Target, a DUF2017 family protein from Microbacterium: MTAPLILTVATIEGAQLLRIVDDVLALIAEPDPNDPAIARLTPNPYPDDEGAAAAFAAATRDDVTDRRVLDARTVRSALSAFDPEAPFTPEQARELREVTIQRSDIDSWLRTLTAIRLVIATRLGLTVEEPVASGEAMAVYDWLGYRLELLIESADDIGA

Starting minibinder: MSEREEESEEFKEKLRKLIELLKKRGPKSLSAVITVMELFFQGIDLLSDEVADEIFEEIIDIFEEVIESDKEDAFIIEDFELIVRWYERKRRRR

Predicted starting complex, target first:
Amino acid sequence: MTAPLILTVATIEGAQLLRIVDDVLALIAEPDPNDPAIARLTPNPYPDDEGAAAAFAAATRDDVTDRRVLDARTVRSALSAFDPEAPFTPEQARELREVTIQRSDIDSWLRTLTAIRLVIATRLGLTVEEPVASGEAMAVYDWLGYRLELLIESADDIGA
Amino acid sequence: MSEREEESEEFKEKLRKLIELLKKRGPKSLSAVITVMELFFQGIDLLSDEVADEIFEEIIDIFEEVIESDKEDAFIIEDFELIVRWYERKRRRR
């Protein structure tokens, strides 16, 4: 028997994360070919070599996409108590809530949060020369990085 | 051959083909190596510890080669390193 992890977040943080997870699920389900984030989630690493591109896509495309959906649904299920559309008073928004993460789901969380950060970084245009931006999206990107670090640290401590 | 053993062999063969492709044609971007690492991580429980360690080391060797030549995606290396840390912790517990 293994103890689950507890993620403590403000109500507004949980609602925002749930909204982001739903956005990623929608993105995968109805991909916009002009969205560079889709290119990052389902890469074509050999644009100048049609044979290698086809071989890579054949080996990865369905498995990676199907797994991202399953992983995101697992994360979404853990967040189901939040309401992404609810208005909040400032006091309600700051109220702390506990999210239970089963140990068997940790890998799904790691892959989902990493995929979200990749989408945000792509849309912000982050590069080696411009590794930081300002604004709300950058704050979300940094917050997710912090949560990833805490998740791994927590899993290490309890032997996950 | 059981269904579990058949699934394991199919997954191994897929990974070997992807690694061979990366080695032979050279990875053109960090995203290719990351995708293969993510696929490996998705199915790691289908692999024996010995096979998983072998494949992991092959992927890491390719990753190190790519990061020396493709610096444009360096900011996502932080997330990749978190996954590597998680894998290394997982294998030390076995």

All structures and outcomes were computed rather than measured, with each effect judged by comparing predicted interfaces.

## Mutant 1

With Leu21 to His and Glu38 to Ile, the binder's predicted interaction with the target suffered. In helix 1, His21 kept target Tyr46 but lost leucine's contacts with target Ala52, Ala55 and Phe56. In helix 2, Ile38 reached target Arg111 but gave up a salt bridge to target Arg68. Either loss could have mattered, and the starting design remained the baseline.

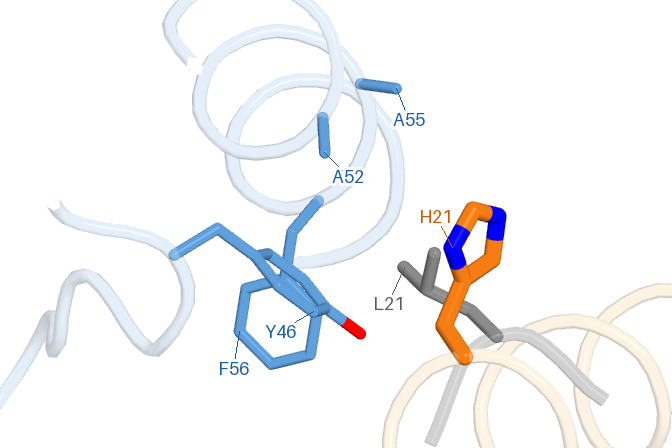
Leu21 to His, old side chain gray and new orange, with target Tyr46, Ala52, Ala55 and Phe56 in blue. Each close-up shows one of several predicted models, with close polar atoms joined by dashes; the text follows the consensus of the predictions, so the two can differ.

## Mutant 2

Modelling Leu18 to Phe, Leu22 to Ser and Gln42 to Leu suggested essentially unchanged binding. The pose shifted, with position 18 leaving target Phe56, Ala59 and Thr60 for Tyr46. Leu42 lay against target Val64, Arg67 and Arg68, while Ser22 made no consistent contact. The baseline stood.

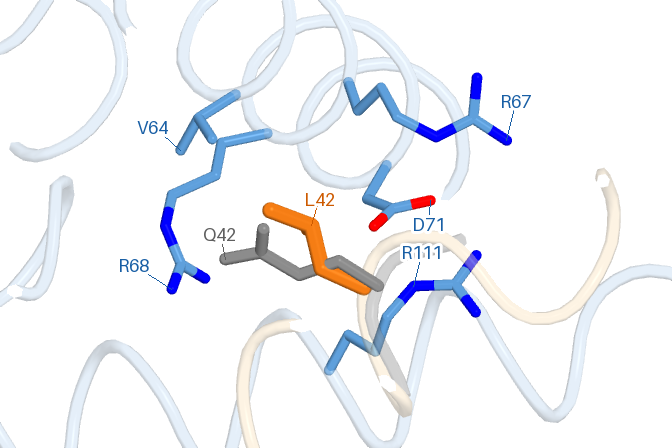
Gln42 to Leu near target Val64, Arg67 and Arg68, with the old binder laid onto the new pose.

## Mutant 3

Lys28 to Arg, Ala32 to Arg, Ile76 to Glu and Asp79 to Glu made the binder inferior to the baseline in predicted binding. The mutant could not be placed reliably, so only the old contacts offered clues. Arginine may have crowded target Pro45 and Phe56, where Ala32 had sat, and Glu76 may have been a poor partner for the nonpolar target Leu118.

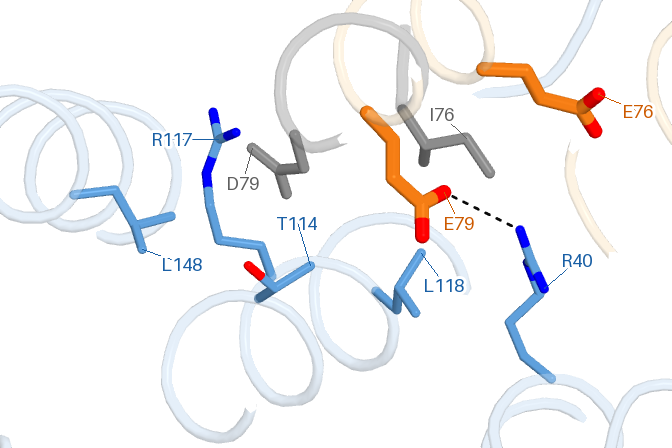
Asp79 to Glu and Ile76 to Glu, with target Thr114, Arg117 and Leu118.

## Mutant 4

Relative to the baseline, Asp79 to Trp and Leu82 to Trp seemed to leave modelled complex formation unaffected. In helix 4, Trp79 lost the salt bridge to target Arg117 and only grazed target Thr114, while Trp82 kept target Ile152 but not Leu148. A new backbone hydrogen bond between binder Glu72 and target Val128 may have compensated. Neither substitution was kept.

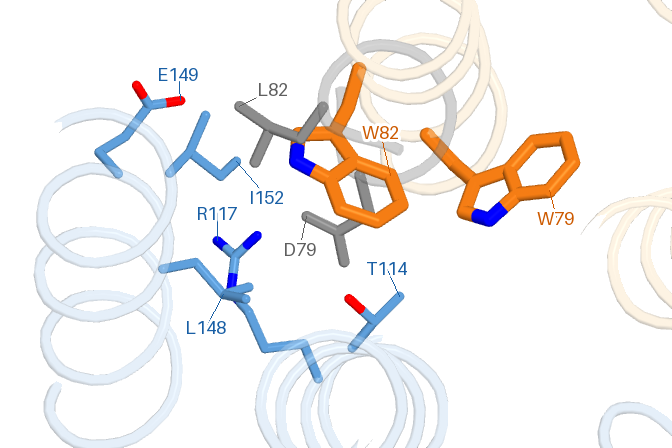
Leu82 to Trp and Asp79 to Trp, with target Thr114, Arg117, Leu148 and Ile152.

## Mutant 5

The Ala32 to Ser substitution was neutral for predicted binding and was not adopted. This helix 2 position stayed against target Pro45 but lost target Phe56, while the backbone of binder Leu21 and Leu22 gained hydrogen bonds to target Tyr46. A small polar side chain appeared to be tolerated.

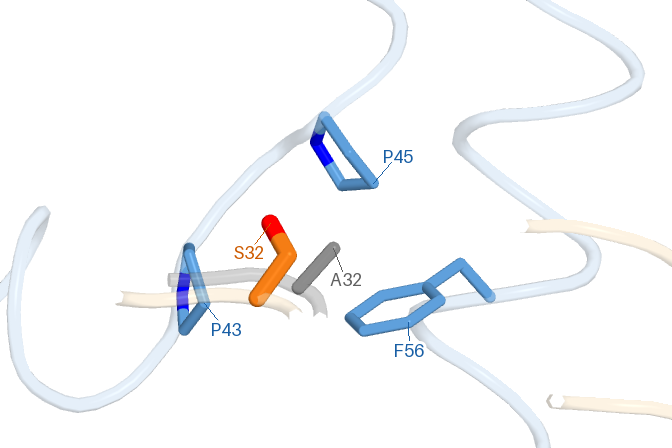
Ala32 to Ser, with target Pro43, Pro45 and Phe56.

## Mutant 6

Setting Lys28 to Ile, Ala32 to Asn, Phe75 to Leu and Asp79 to Met against the baseline gave the baseline a large advantage in predicted binding. Phe75 had rested against target Ala121, Leu126 and Thr127, Ala32 against target Pro45 and Phe56, and Asp79 had paired with target Arg117. No dependable binding arrangement emerged for the mutant, leaving the cause unresolved.

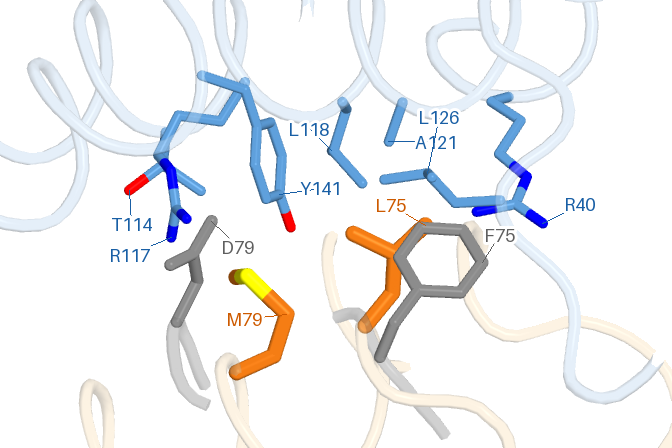
Phe75 to Leu and Asp79 to Met, with target Thr114, Arg117, Ala121 and Leu126.

## Mutant 7

With Phe41 to Ser, the predicted interaction benefited. The helix 2 phenylalanine had pressed against target Asp107, Leu110 and Arg111, whereas serine hydrogen-bonded to that arginine. A small hydroxyl group probably suited this largely charged patch better than a bulky ring. Binder Ile83 also gained contact with target Thr114, and the mutant became the baseline.

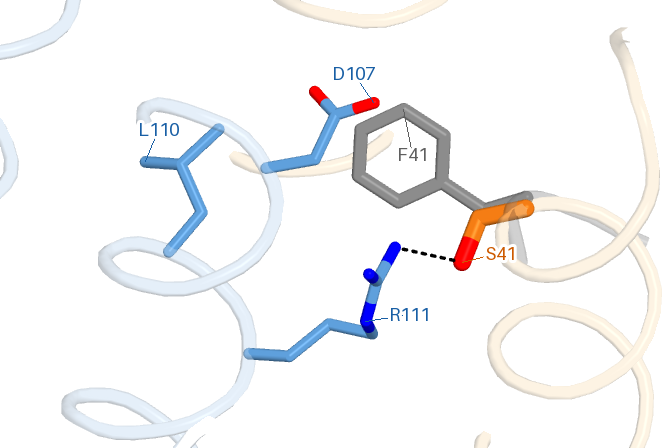
Phe41 to Ser, with target Asp107, Leu110 and Arg111.

## Mutant 8

Modelling Glu72 to Arg, Phe75 to Glu, Trp86 to Phe and Arg89 to Thr suggested poorer binding, so none was retained. Arg72 had no regular partner, and Glu75 lost the ring's contacts with target Ala121 and Leu126. Phe86 could not donate tryptophan's hydrogen bond to target Asp107, and Thr89 lacked the salt bridge to target Asp156. These losses along helix 4 may have added up.

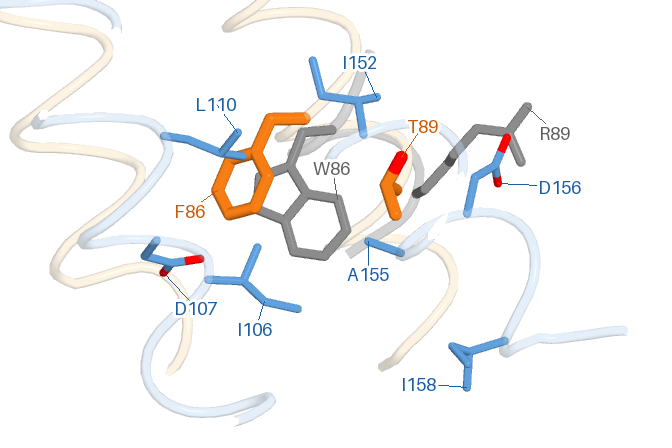
Trp86 to Phe and Arg89 to Thr, with target Ile106, Asp107, Leu110 and Asp156.

## Mutant 9

Ile76 to Thr and Arg93 to His left predicted binding on par with the baseline, which stayed in place. Thr76 exchanged nonpolar contact with target Leu118 for a hydrogen bond to target Arg40. His93 replaced a salt bridge to target Asp156 with a hydrogen bond and touched target Gly159. The exchanges apparently balanced.

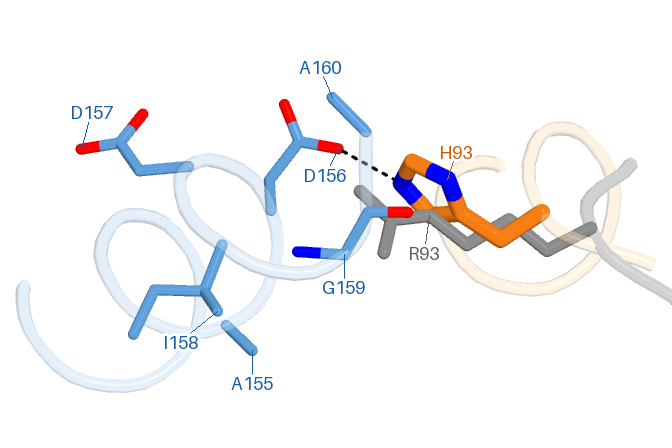
Arg93 to His, with target Asp156 and Gly159.

## Mutant 10

Relative to the baseline, Arg25 to Lys and Ile34 to His seemed to favor modelled complex formation, and both were carried forward. In the loop after helix 1, Lys25 preserved the salt bridge to target Asp49 and added contact with target Ala52. Position 34 had no persistent contact before or after. Binder Glu78 also gained a salt bridge to target Arg117, but neither substitution could be credited alone.

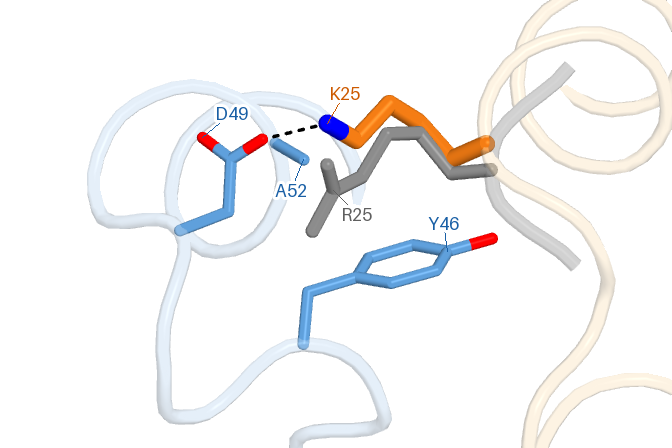
Arg25 to Lys, with target Tyr46, Asp49 and Ala52.

## Mutant 11

Together, Leu18 to Val, Glu72 to Trp, Arg89 to Glu and Lys90 to Leu were neutral for predicted binding and were set aside. Val18 lost target Thr60, salt bridges to target Asp107 and Asp156 disappeared, and Glu89 put a like charge near the latter. New contacts, including Trp72 against target Val128, may have offset these costs.

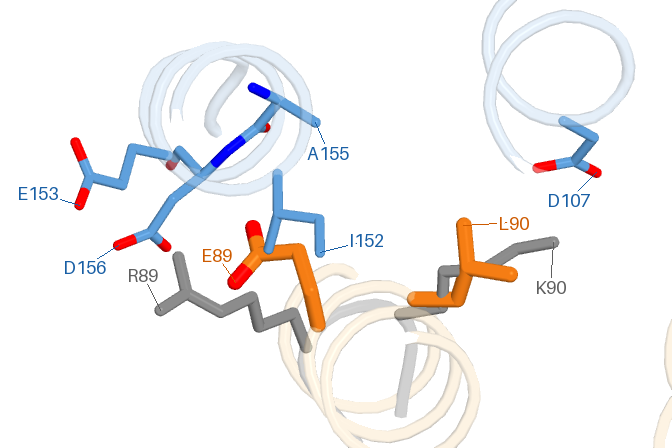
Arg89 to Glu and Lys90 to Leu, with target Asp107, Ala155 and Asp156.

## Mutant 12

Comparing Lys14 to Met, Val36 to Ile, Glu72 to Ile and Arg92 to Tyr with the baseline put the baseline far ahead in predicted binding. Met14 still touched target Ala59 but could not form lysine's salt bridge to target Asp63. Ile36 stayed on target Phe56, and positions 72 and 92 had made only marginal contacts. The lost bridge was a plausible contributor, though the contacts did not explain so large a drop.

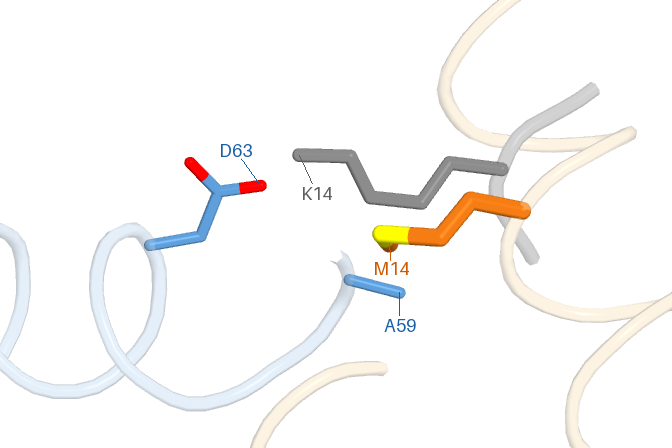
Lys14 to Met, with target Ala59 and Asp63.

## Mutant 13

With Ala32 to Ser and Asp79 to Ala, the predicted interaction benefited, giving a new baseline. Ser32 kept target Pro45 and Phe56. Ala79 gave up target Thr114 and the salt bridge to target Arg117 for nonpolar contact with target Leu118. Because Ala32 to Ser alone had been neutral, Ala79 was the likelier cause, although that test used an earlier baseline.

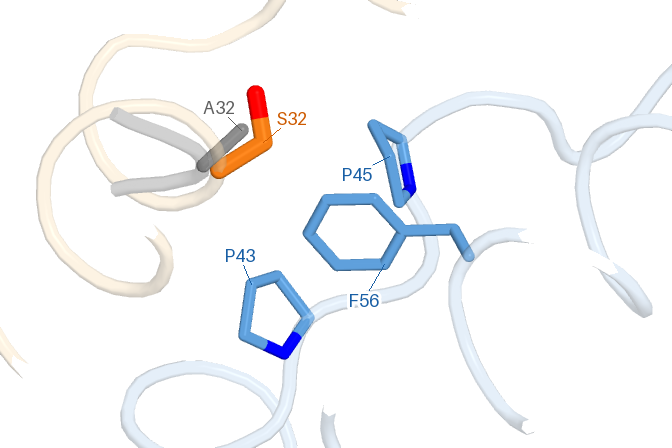
Ala32 to Ser, with target Pro43, Pro45 and Phe56.

## Mutant 14

Modelling Lys28 to Gln, Gln42 to Ile and Trp86 to Arg suggested better binding, and all three entered the baseline. Gln28 settled against target Pro45 and Tyr46, and Ile42 replaced a hydrogen bond to the backbone of target Val64 with packing against that residue. Arg86 surrendered some nonpolar contacts but formed a salt bridge to target Asp107 and a hydrogen bond to the backbone of target Ala160. Its charge plausibly suited this acidic region, though its share was not isolated.

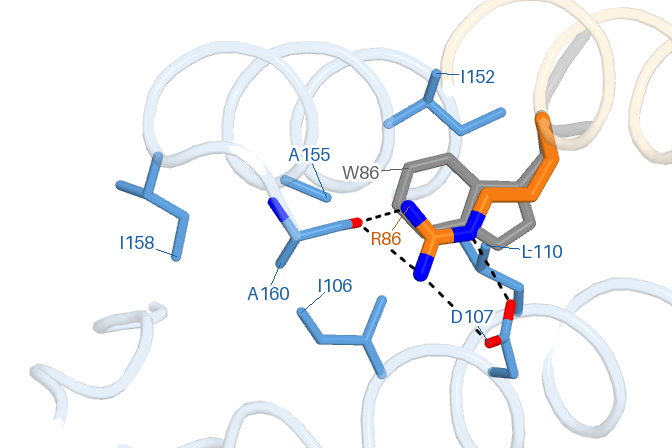
Trp86 to Arg, with target Asp107, Leu110 and Ala160.

## Mutant 15

Arg85 to Ala, Arg89 to Gln and Arg93 to Lys left the binder level with the baseline in predicted binding and were not kept. Salt bridges to target Glu149 and Glu153 vanished, but Lys93 maintained the pairing with target Asp156, which binder Arg92 joined. Not every charge pair along helix 4 seemed necessary.

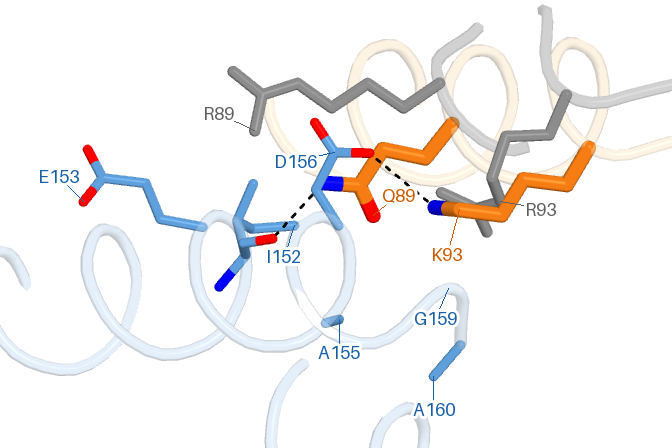
Arg93 to Lys and Arg89 to Gln, with target Ile152, Glu153 and Asp156.

## Mutant 16

Gly26 to Pro, Ser29 to Asn, Lys71 to Pro and Phe75 to Pro seemed to favor modelled complex formation, and this mutant became the baseline. Pro26 lost a backbone hydrogen bond to target Tyr46, but binder Lys25 gained one. Binder Asn29 and Gln28 bonded to the backbone of target Asn44 and Pro45, respectively. Pro71 only brushed target Val128, and Pro75 retained just target Ala121. The new bonds and stiffening by proline may both have contributed.

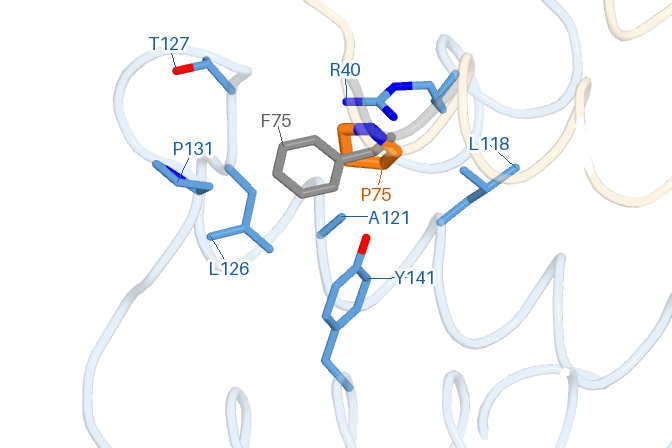
Phe75 to Pro, with target Ala121, Leu126, Thr127 and Tyr141.

## Mutant 17

The combination of Lys14 to Arg, Thr35 to Ile and Ile76 to Thr was neutral for predicted binding, so the baseline held. Arg14 preserved the salt bridge to target Asp63, and Ile35 added target Val64 to threonine's contacts. Thr76 again traded target Leu118 for a hydrogen bond to target Arg40. Most interactions survived, which may explain the tie.

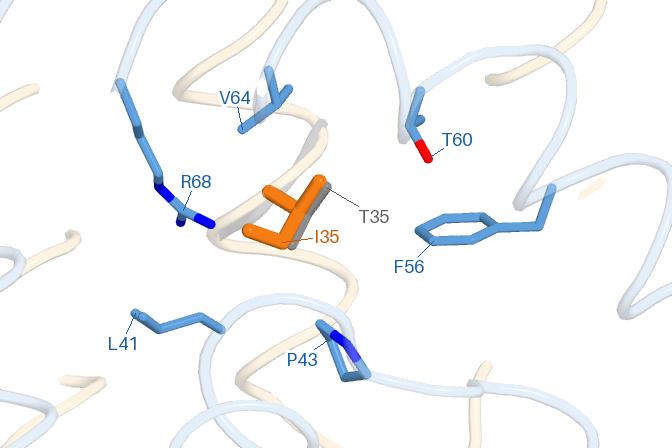
Thr35 to Ile, with target Pro43, Phe56, Thr60 and Val64.

## Mutant 18

Leu18 to Val and Glu78 to Asn tied with the baseline in predicted binding, and neither was adopted. The shorter Val18 kept target Phe56 and Ala59 but not Thr60, while Asn78 held target Arg117 through a hydrogen bond instead of a salt bridge. Each apparently preserved enough of the old interaction.

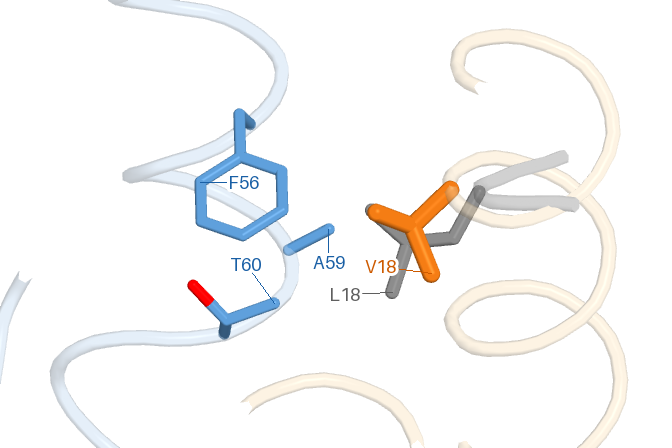
Leu18 to Val, with target Phe56, Ala59 and Thr60.

## Final design and target preferences

Mutant 16 was the best design overall, with a confidently modelled interface and far better predicted binding than the start.

Final sequence: MSEREEESEEFKEKLRKLIELLKKKPPQNLSSVHTVMELFSIGIDLLSDEVADEIFEEIIDIFEEVIESDPEDAPIIEAFELIVRRYERKRRRR

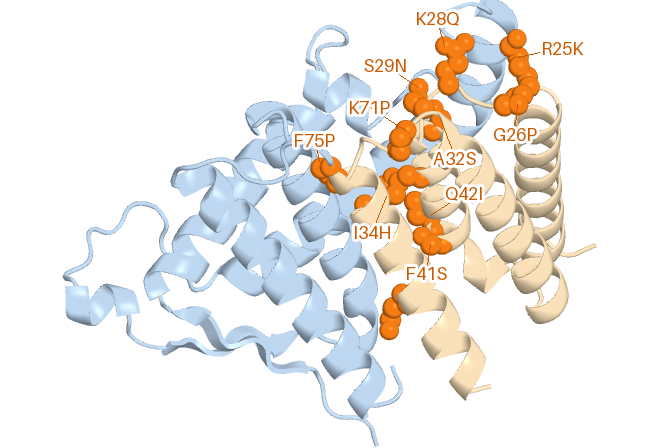
The final complex, target pale blue and binder pale orange, with side chains that differ from the start as orange spheres.

The predictions favored a binder that covered the target surface around Pro43, Pro45, Tyr46 and Phe56 with nonpolar or small side chains: Leu18, Leu21, Thr35, Val36, and alanine or serine at 32. The loop between these helices contributed hydrogen bonds through Lys25, Gln28 and Asn29. Serine was preferred to phenylalanine at binder position 41, the only gain traced to a lone substitution. Binder Ile42 near target Val64, Ala79 near target Leu118, and the prolines at 26, 71 and 75 were favored within combinations.

The favored designs also complemented the target's charges. Basic binder residues at 14, 25, 86 and 93 faced target Asp63, Asp49, Asp107 and Asp156, respectively, while binder Glu38 and Asp73 faced target Arg68 and Arg40. Charges at binder positions 78, 85, 89 and 90 appeared more dispensable.

The predictions disfavored combinations that removed the charge at binder position 14 or 38, put histidine at 21, enlarged 32 beyond serine, or placed glutamate at 75 or 76. None of these substitutions was tested alone, so each remained a suspected liability.